The target is a DinB family protein from Mucilaginibacter.

Target sequence: MNLPRLRSHIKNRIAMKDLLKELQDTKSELTNLISSISEDDFNAIPFESCWTPSQVTEHIINAVGVDMLYGETKPTPRSPDDKIAETAKLFLNMEIKMESPGFIYPSGKQHSKAEMLDIVNNKFTGLINAVKTLDLSLTCTAFEIPGFGEFTRLEFIWFYIYHTQRHIFQLKNIAKALAG

Starting minibinder sequence: MENALRSLIIPMADLLSIGLKENGKSESFLSDEEKRIIDEGANTDDPEAVFKAYDLLTELFKRLRQ

The predicted pose of the binder on its target:
């Protein structure tokens, strides 16, 4: 085995460990935050024109598309992580208010905390399982992300992480407002 | 069975909203009909409505880049 092949194996192991840690940390942060909100507050409107914690949670879970990772794939002719940094920059740009689009409305359903926690756990367990079992370097060919083109499985998983983290920040602000 | 494409509508709408703000544009960039199409696609199990929202979001991102 030559030095470039050994360096590639070491880099892949470190990248996988970082991804799994980030998935588990994001899952724990979201579930701990939801658990800390009383049942009465979970479906309460914190102030005029603001989403409830339940509505933000619904937005998050509906955006985690585990099934996207199991569609058709092809080999990737580029670095399989090329598009991650720009995704992070867009979703985590703290100079822009962490708010939902004005043209997307929540379903109007009320949800129990237990129901939402179960779905969050299932979604993130699905992502963790995909990390452990799939070749993340492959390009998903079913759909493109506008402005980015085709994503690898790796890039979709980070896309889901960063979108979730954006809305965790939103949810924290809402929970603080409800607490007083 | 989850609708994989539907799960993209929501974060694509977030990205569009972010892109508008970065470019100093308001949500009036979208017509009322365009807004309705995206909202329906985000909140439905109807595959045709989901595809319509996806195609529109793709077009809107191209329009924003111009």
């Amino acid at each position: 085995m030559n030095l470039p092949r050994l360096r590639s194996h070491i880099k892949n192991r470190i990248a996988m460990k970082d991804l799994l840690k980030e998935l588990q940390d994001t899952k724990s942060e979201l579930t701990n935050l939801i658990s800390s909100i009383s049942e009465d507050d979970f479906n309460a409107i914190p102030f005029e024109s603001c989403w409830t914690p339940s509505q933000v949670t619904e937005h998050i879970i509906n955006a985690v598309g585990v099934d996207m990772l199991y569609g058709e794939t092809k080999p990737t002719p580029r670095s399989p992580d090329d598009k991650i940094a720009e995704t992070a920059k867009l979703f985590l740009n703290m100079e822009i208010k962490m708010e939902s689009p004005g043209f997307i409305y929540p379903s109007g359903k009320q949800h129990s905390k237990a129901e939402m926690l179960d779905i969050v756990n299932n979604k993130f367990t699905g992502l963790i399982n995909a990390v452990k079992t799939l070749d993340l370097s492959l390009t998903c060919t079913a759909f493109e992300i506008p402005g980015f083109g085709e994503f690898t499985r790796l890039e979709f998983i980070w896309f889901y992480i960063y979108h979730t983290q954006r809305h965790i920040f939103q949810l924290k602000n809402i929970a603080k407002a409800l607490a007083g | 069975m989850e609708n994989a494409l539907r799960s993209l509508i929501i974060p694509m709408a977030d990205l569009l909203s972010i892109g508008l703000k970065e470019n100093g544009k308001s949500e009036s960039f979208l017509s009322d009909e365009e807004k309705r199409i995206i909202d329906e696609g985000a909140n439905t199990d109807d595959p045709e409505a989901v595809f319509k929202a996806y195609d529109l979001l793709t077009e809107l991102f191209k329009r924003l880049r111009q």

All structures and binding outcomes described here are computed predictions, and none comes from an experiment.

## Step 1: Glu27Tyr

Glu27Tyr appears inconsequential for predicted binding. In this binder loop, glutamate and tyrosine both hydrogen-bond to the backbone of target Gly102 and rest against Gly102 and Phe103. The ring seems only to repeat what glutamate already does. The starting design remains the parent sequence, the best so far and the basis for the next step.

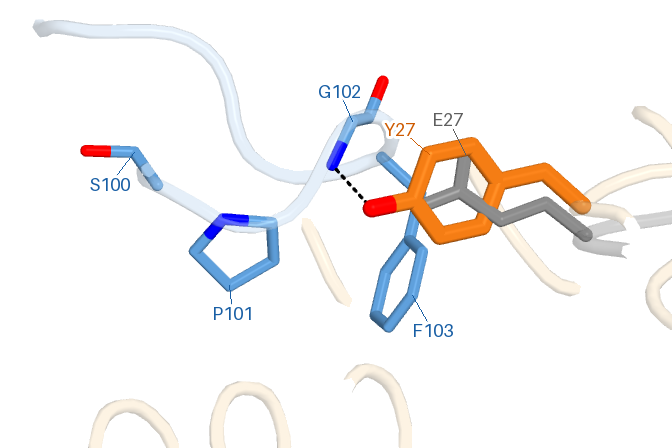
Glu27Tyr beside target Gly102 and Phe103, with the old side chain gray, the new one orange and target residues blue. Only one of the repeated predictions is pictured each time, with dashes for its possible hydrogen bonds; only those that persist from model to model count as bonds in the text.

## Step 2: Ala4Leu

Here is what Ala4Leu does to this binder: it leaves predicted affinity about the same. Alanine in helix 1 touches target Asp67 and Met68, and leucine also reaches Gly65, while binder Tyr54 loses contact with target Phe143. There is evidently room for a larger side chain but no net reward, so alanine stays.

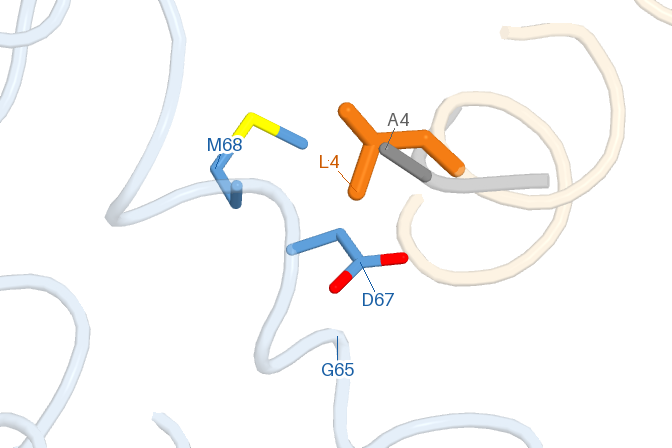
Ala4Leu with target Gly65, Asp67 and Met68.

## Step 3: Ile10Val, Leu15Phe, Ser17Thr, Arg65Met

The variant with Ile10Val, Leu15Phe, Ser17Thr and Arg65Met is predicted to engage the target far less strongly than the parent sequence. In helix 1, Val10 keeps target His59 but loses Asn62 and Ala63, while Phe15 adds target Ile145 and Phe148 to leucine's partners, Leu90, Phe91 and Phe159. Thr17 only grazes target Pro101, and Met65 in helix 3 gives up a faint contact with target Gly147. The phenylalanine may crowd its hydrophobic site, but no single cause is isolated. All four are discarded.

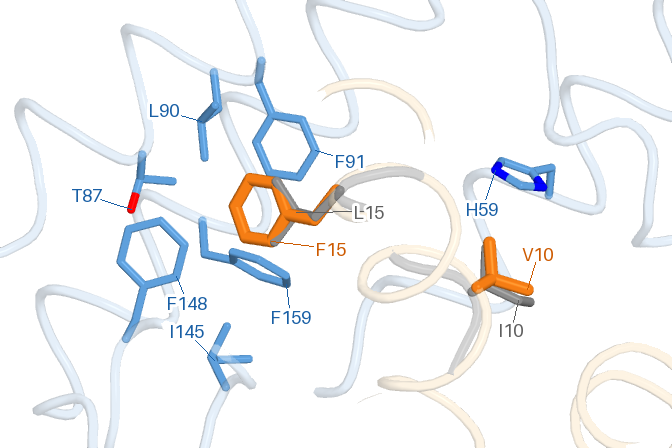
Leu15Phe and Ile10Val with target His59, Leu90, Phe91, Ile145, Phe148 and Phe159.

## Step 4: Pro11Ile, Ser17Glu, Leu30Ile, Ala49Lys

For Pro11Ile, Ser17Glu, Leu30Ile and Ala49Lys together, the computed effect on binding is essentially null. Ile11 in helix 1 keeps proline's contacts with target Ala63, Phe159 and His163 and adds Phe91 and Tyr160. Glu17 trades target Pro101 for Met98 and Phe103, Ile30 in the loop stays on Phe103, and position 49 in helix 3 remains off the interface. Losses may offset the gains, since the salt bridge from binder Lys21 to target Glu99 disappears. The parent sequence is unchanged.

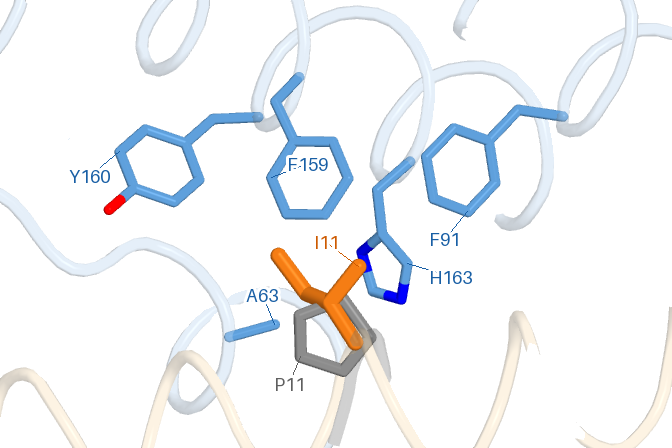
Pro11Ile among target Ala63, Phe91, Phe159, Tyr160 and His163.

## Step 5: Arg65Ala

Arg65Ala has this predicted effect: neutral for binding. The helix 3 arginine only brushes target Gly147 in this parent sequence, and alanine makes no lasting contact, so there is probably little to lose. Arginine is retained.

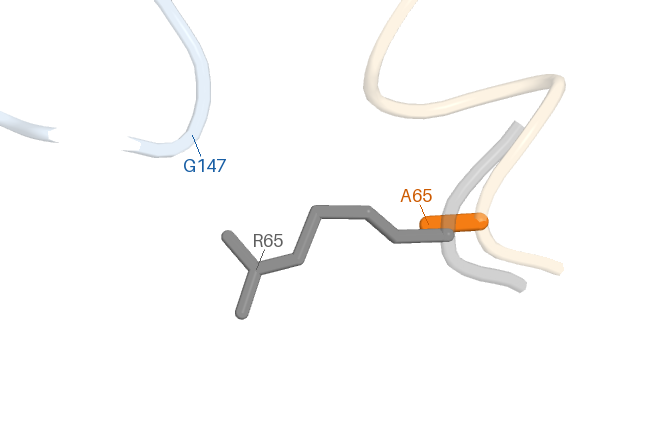
Arg65Ala near target Gly147.

## Step 6: Ala13Gly

By the model's reckoning, the Ala13Gly variant is about as good a binder as the parent sequence. Removing the methyl group loosens this helix 1 position from target Phe103 and Ile104. Binder Leu16 now meets Phe103, which may compensate. The substitution is not kept.

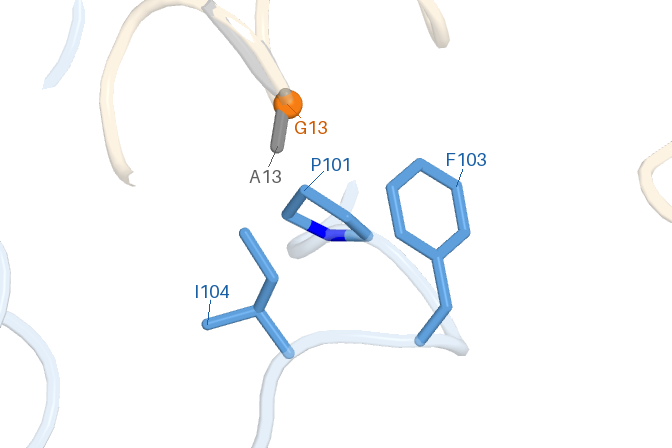
Ala13Gly with target Pro101, Phe103 and Ile104.

## Step 7: Gly19Met

Gly19Met appears beneficial to predicted binding. Glycine at this helix 1 position has no stable contact with the target, whereas methionine reaches target Leu90 and Phe148. A flexible, nonpolar side chain plausibly suits these hydrophobic partners, and methionine also favors a helix more than glycine does. Nearby, binder Glu22 gains a hydrogen bond to target Asn93. This variant becomes the parent sequence.

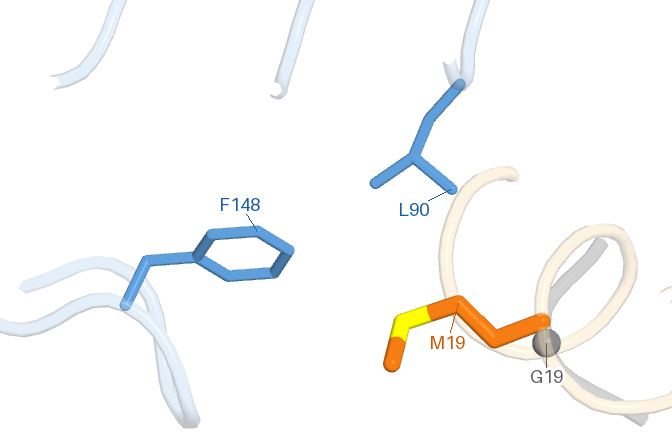
Gly19Met with target Leu90 and Phe148.

## Step 8: Ser7Asn, Met12Leu, Glu34Gln, Phe61Met

Here is what Ser7Asn, Met12Leu, Glu34Gln and Phe61Met do together: they raise predicted affinity. In helix 1, Ser7 touches only target Ala63, whereas Asn7 hydrogen-bonds to the backbone of target Asn62 and lies against Val64 and Gly65. Leu12 keeps target Pro146 and adds Ile145. Position 34 in helix 2 stays out of contact, and Met61 in helix 3 takes over phenylalanine's place on target Pro146.

Binder Leu16 and Ser17 also settle against target Phe103. An amide suited to backbone bonding and a better nonpolar fit are both reasonable explanations, but the credit belongs to the group. All four enter the parent sequence.

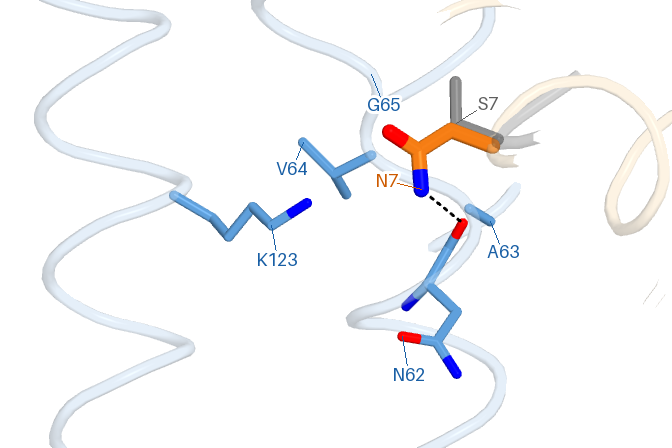
Ser7Asn with target Asn62, Ala63, Val64 and Gly65.

## Step 9: Leu12Met, Leu16Gln, Asn43Val, Phe51Ile

The variant carrying Leu12Met, Leu16Gln, Asn43Val and Phe51Ile is expected to engage the target much more weakly than the parent sequence. Met12 adds target Phe148 and Phe159, but Gln16 in helix 1 nearly lets go of target Phe103. Val43, in a loop, loses asparagine's hydrogen bond to the backbone of target Tyr105, and Ile51 in helix 3 loses the aromatic contact with target Phe143. These scattered losses may outweigh methionine's added reach. The set is dropped.

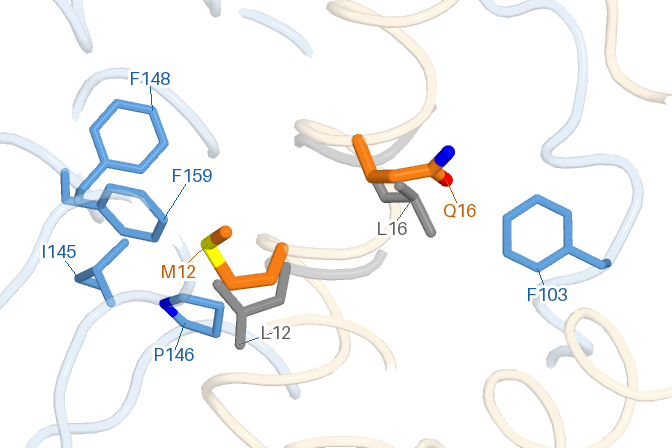
Leu12Met and Leu16Gln with target Phe103, Ile145, Pro146, Phe148 and Phe159.

## Step 10: Leu8Tyr, Leu12Trp, Ile18Tyr, Glu22Leu

For Leu8Tyr, Leu12Trp, Ile18Tyr and Glu22Leu, all in helix 1, the computed effect on binding is strongly unfavorable. Tyr8 leaves target Ile145 and Phe159 and hydrogen-bonds to Asp67, and Trp12 also loses Ile145. Tyr18 bonds to the backbone of target Leu90 but leaves Phe91, while Leu22 cannot keep the hydrogen bond to target Asn93. Three large rings may be too bulky for the hydrophobic surface that the aliphatic residues fit. None of the four is carried forward.

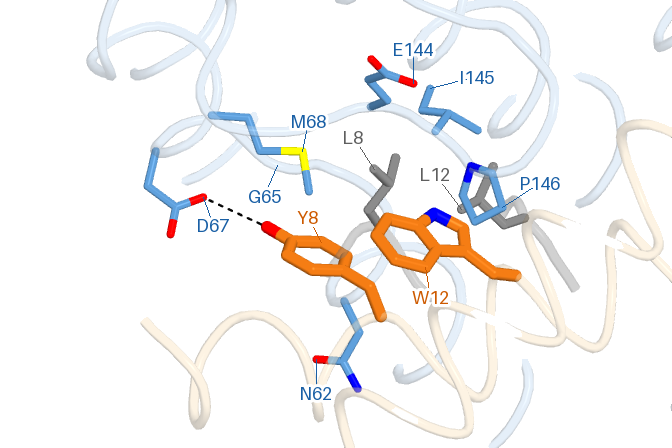
Leu8Tyr and Leu12Trp with target Asp67, Met68, Ile145 and Pro146.

## Step 11: Ser17Glu

Ser17Glu alone has a roughly neutral predicted effect on binding. Glutamate keeps target Phe103, exchanges Pro101 for Met98 and hydrogen-bonds to the backbone of Glu99. It also brings its negative charge close to that of Glu99, which may cancel the benefit. Serine stays.

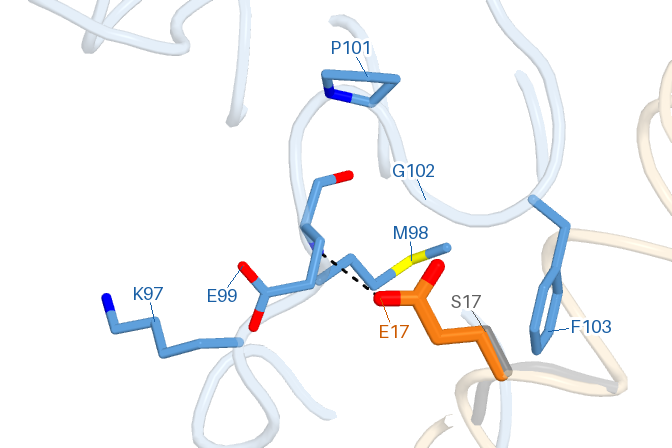
Ser17Glu with target Met98, Glu99, Pro101 and Phe103.

## Step 12: Ala4Ser, Leu8Phe, Asp14Tyr, Leu57Val

By the model's reckoning, the variant with Ala4Ser, Leu8Phe, Asp14Tyr and Leu57Val is a far weaker binder than the parent sequence. Asp14 in helix 1 hydrogen-bonds to target His59, His163 and His167, and tyrosine exchanges this network for a bond to the backbone of target Glu99. Ser4 withdraws from target Asp67 and Met68, Phe8 trades target Ile145 and Phe159 for Phe143 and Tyr160, and Val57 in helix 3 loses a marginal contact with target Pro146. Removing the carboxylate from the histidines is a likely contributor, though it is not tested alone. The parent sequence stands.

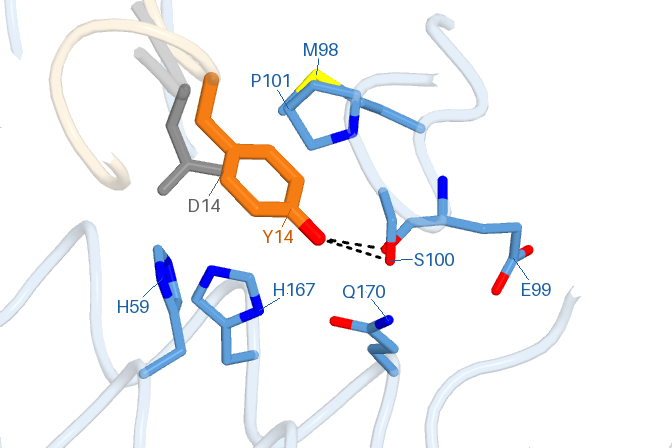
Asp14Tyr with target His59, Met98, Glu99, Pro101 and His167.

## Step 13: Pro11Asp

Pro11Asp appears detrimental to predicted binding. Aspartate still touches target Ala63 and Phe159 but loses His163, and binder Leu8 comes away from target Ile145. Since isoleucine is tolerated here within the step 4 group, the problem is probably a charge in largely nonpolar surroundings rather than the loss of the ring. Proline is retained.

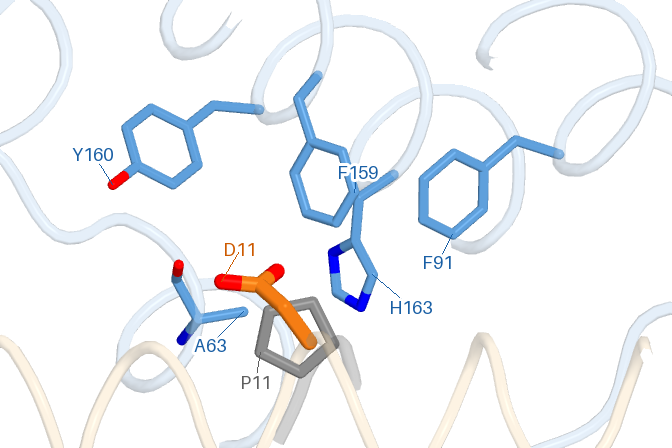
Pro11Asp among target Ala63, Phe91, Phe159, Tyr160 and His163.

## Step 14: Leu5Ala, Ile38Lys, Asp39Ile, Tyr54Trp

Here is what Leu5Ala, Ile38Lys, Asp39Ile and Tyr54Trp do to this binder: they sharply lower predicted affinity. In helix 2, Lys38 loses isoleucine's contact with target Phe103, and Ile39 keeps target Ile104 but cannot bond to the Tyr105 backbone. Trp54 in helix 3 stays on target Phe143 and Pro146 without tyrosine's hydrogen bond to the Glu144 backbone. Ala5 in helix 1 still touches target Phe143. Together they seem to loosen the hold on two target loops, and all are rejected.

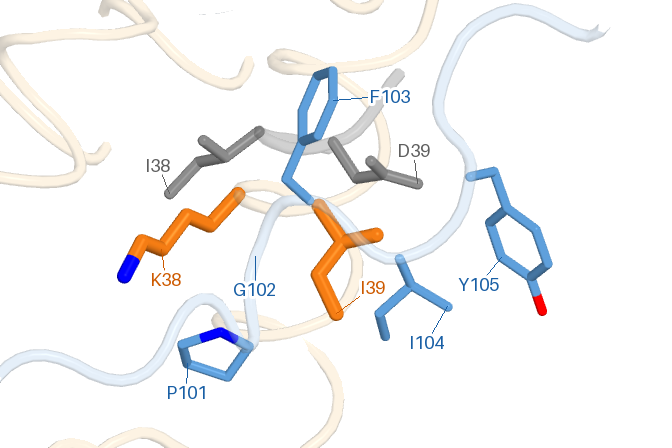
Asp39Ile and Ile38Lys with target Phe103, Ile104 and Tyr105.

## Step 15: Met1Gln, Leu5Tyr, Ile18Thr, Leu30Gln

With Met1Gln, Leu5Tyr, Ile18Thr and Leu30Gln, the binder is predicted to engage the target far less strongly than the parent sequence. At the N-terminus, Gln1 loses target Met68 and Gly71. Thr18 gains a hydrogen bond to target Arg166 but gives up Phe91. Tyr5 and Gln30 retain target Phe143 and Phe103, respectively. Making three nonpolar contact residues polar plausibly costs hydrophobic burial, although their shares cannot be separated. None is kept.

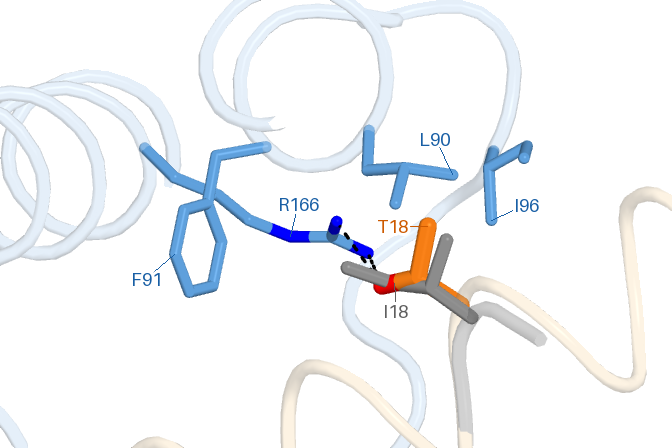
Ile18Thr with target Leu90, Phe91, Ile96 and Arg166.

## Step 16: Ile10Val

For Ile10Val alone, the computed effect on binding is about null. Valine keeps all of isoleucine's target partners, His59, Asn62 and Ala63, so the smaller branched side chain seems sufficient. This suggests that it does not by itself explain step 3, although the parent sequence differs there. Isoleucine stays.

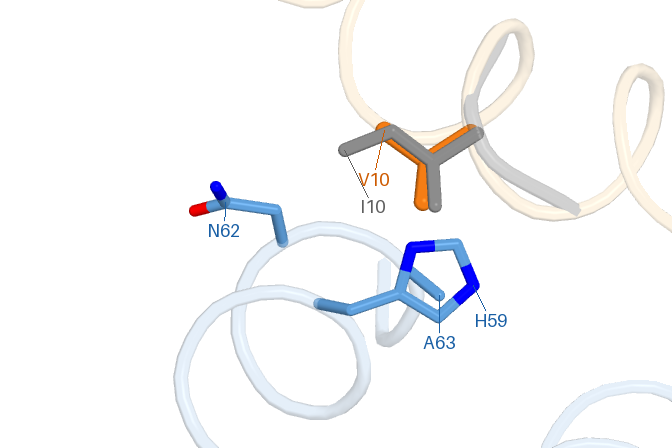
Ile10Val with target His59, Asn62 and Ala63.

## Step 17: Asp14Glu, Glu22Trp, Lys35Met, Met61Phe

Asp14Glu, Glu22Trp, Lys35Met and Met61Phe have this combined predicted effect: unfavorable for binding. Glu14 preserves the bonds to all three target histidines. Trp22 lies against target Lys89, Asn93 and Ile96 but loses the Asn93 hydrogen bond. Met35 in helix 2 stays on target Phe103, and Phe61 on target Pro146. The longer acid may shift helix 1, since binder Leu8, Ala13 and Ser17 each lose a partner, but the contacts do not settle the cause. The set is discarded.

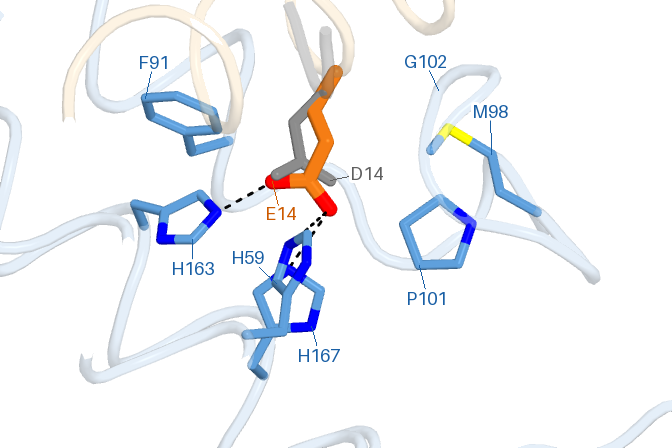
Asp14Glu with target His59, Met98, Pro101, His163 and His167.

## What this target wants from a binder

The best design is the parent sequence from step 8, carrying Ser7Asn, Met12Leu, Gly19Met, Glu34Gln and Phe61Met. It is predicted to bind far better than the start, with a confidently modelled interface.

Final sequence: MENALRNLIIPLADLLSIMLKENGKSESFLSDEQKRIIDEGANTDDPEAVFKAYDLLTELMKRLRQ

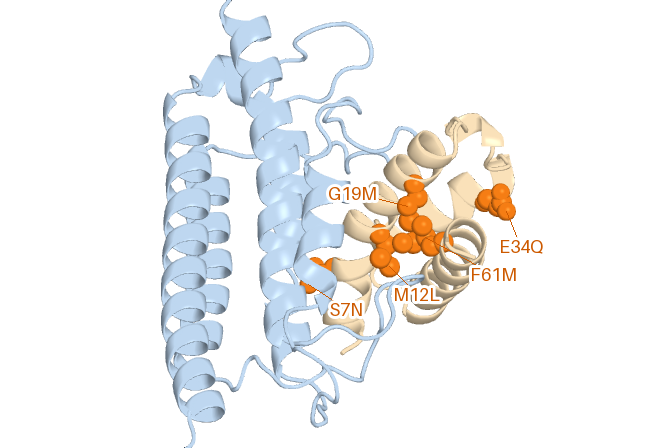
The final complex, with the target pale blue, the binder pale orange and side chains that differ from the start as orange spheres.

Binder helix 1 carries most of the interface. The predictions favor a short carboxylate at position 14, facing target His59, His163 and His167. Around it they favor moderately sized nonpolar residues: binder Leu8, Pro11, Leu12, Leu15 and Ile18 cover target Met68, Leu90, Phe91, Ile145 and Phe159. Binder Asn7 supplies an amide for the target Asn62 backbone. Methionine at 19 is the only gain traced to one substitution, although its contacts do not persist in the final model, so helix stabilization may contribute.

On the flanks, the predictions favor nonpolar packing combined with hydrogen bonds to the target's backbone. Binder Leu16, Leu30 and Ile38 meet target Phe103, while binder Asp39 and Asn43 bond to target Tyr105. Binder Phe51 and Tyr54 meet target Phe143, with the tyrosine also bonding to target Glu144.

Positions 4, 10, 13, 17, 27 and 65 tolerate the single substitutions tried, though Arg65 forms a salt bridge with target Glu86 in the final model and may matter more there. The predictions disfavor aspartate at 11. On the weaker evidence of grouped substitutions, they also disfavor replacing Asp14, crowding helix 1 with large aromatic rings, making its nonpolar contacts polar, and removing side chains that bond to the target's loops.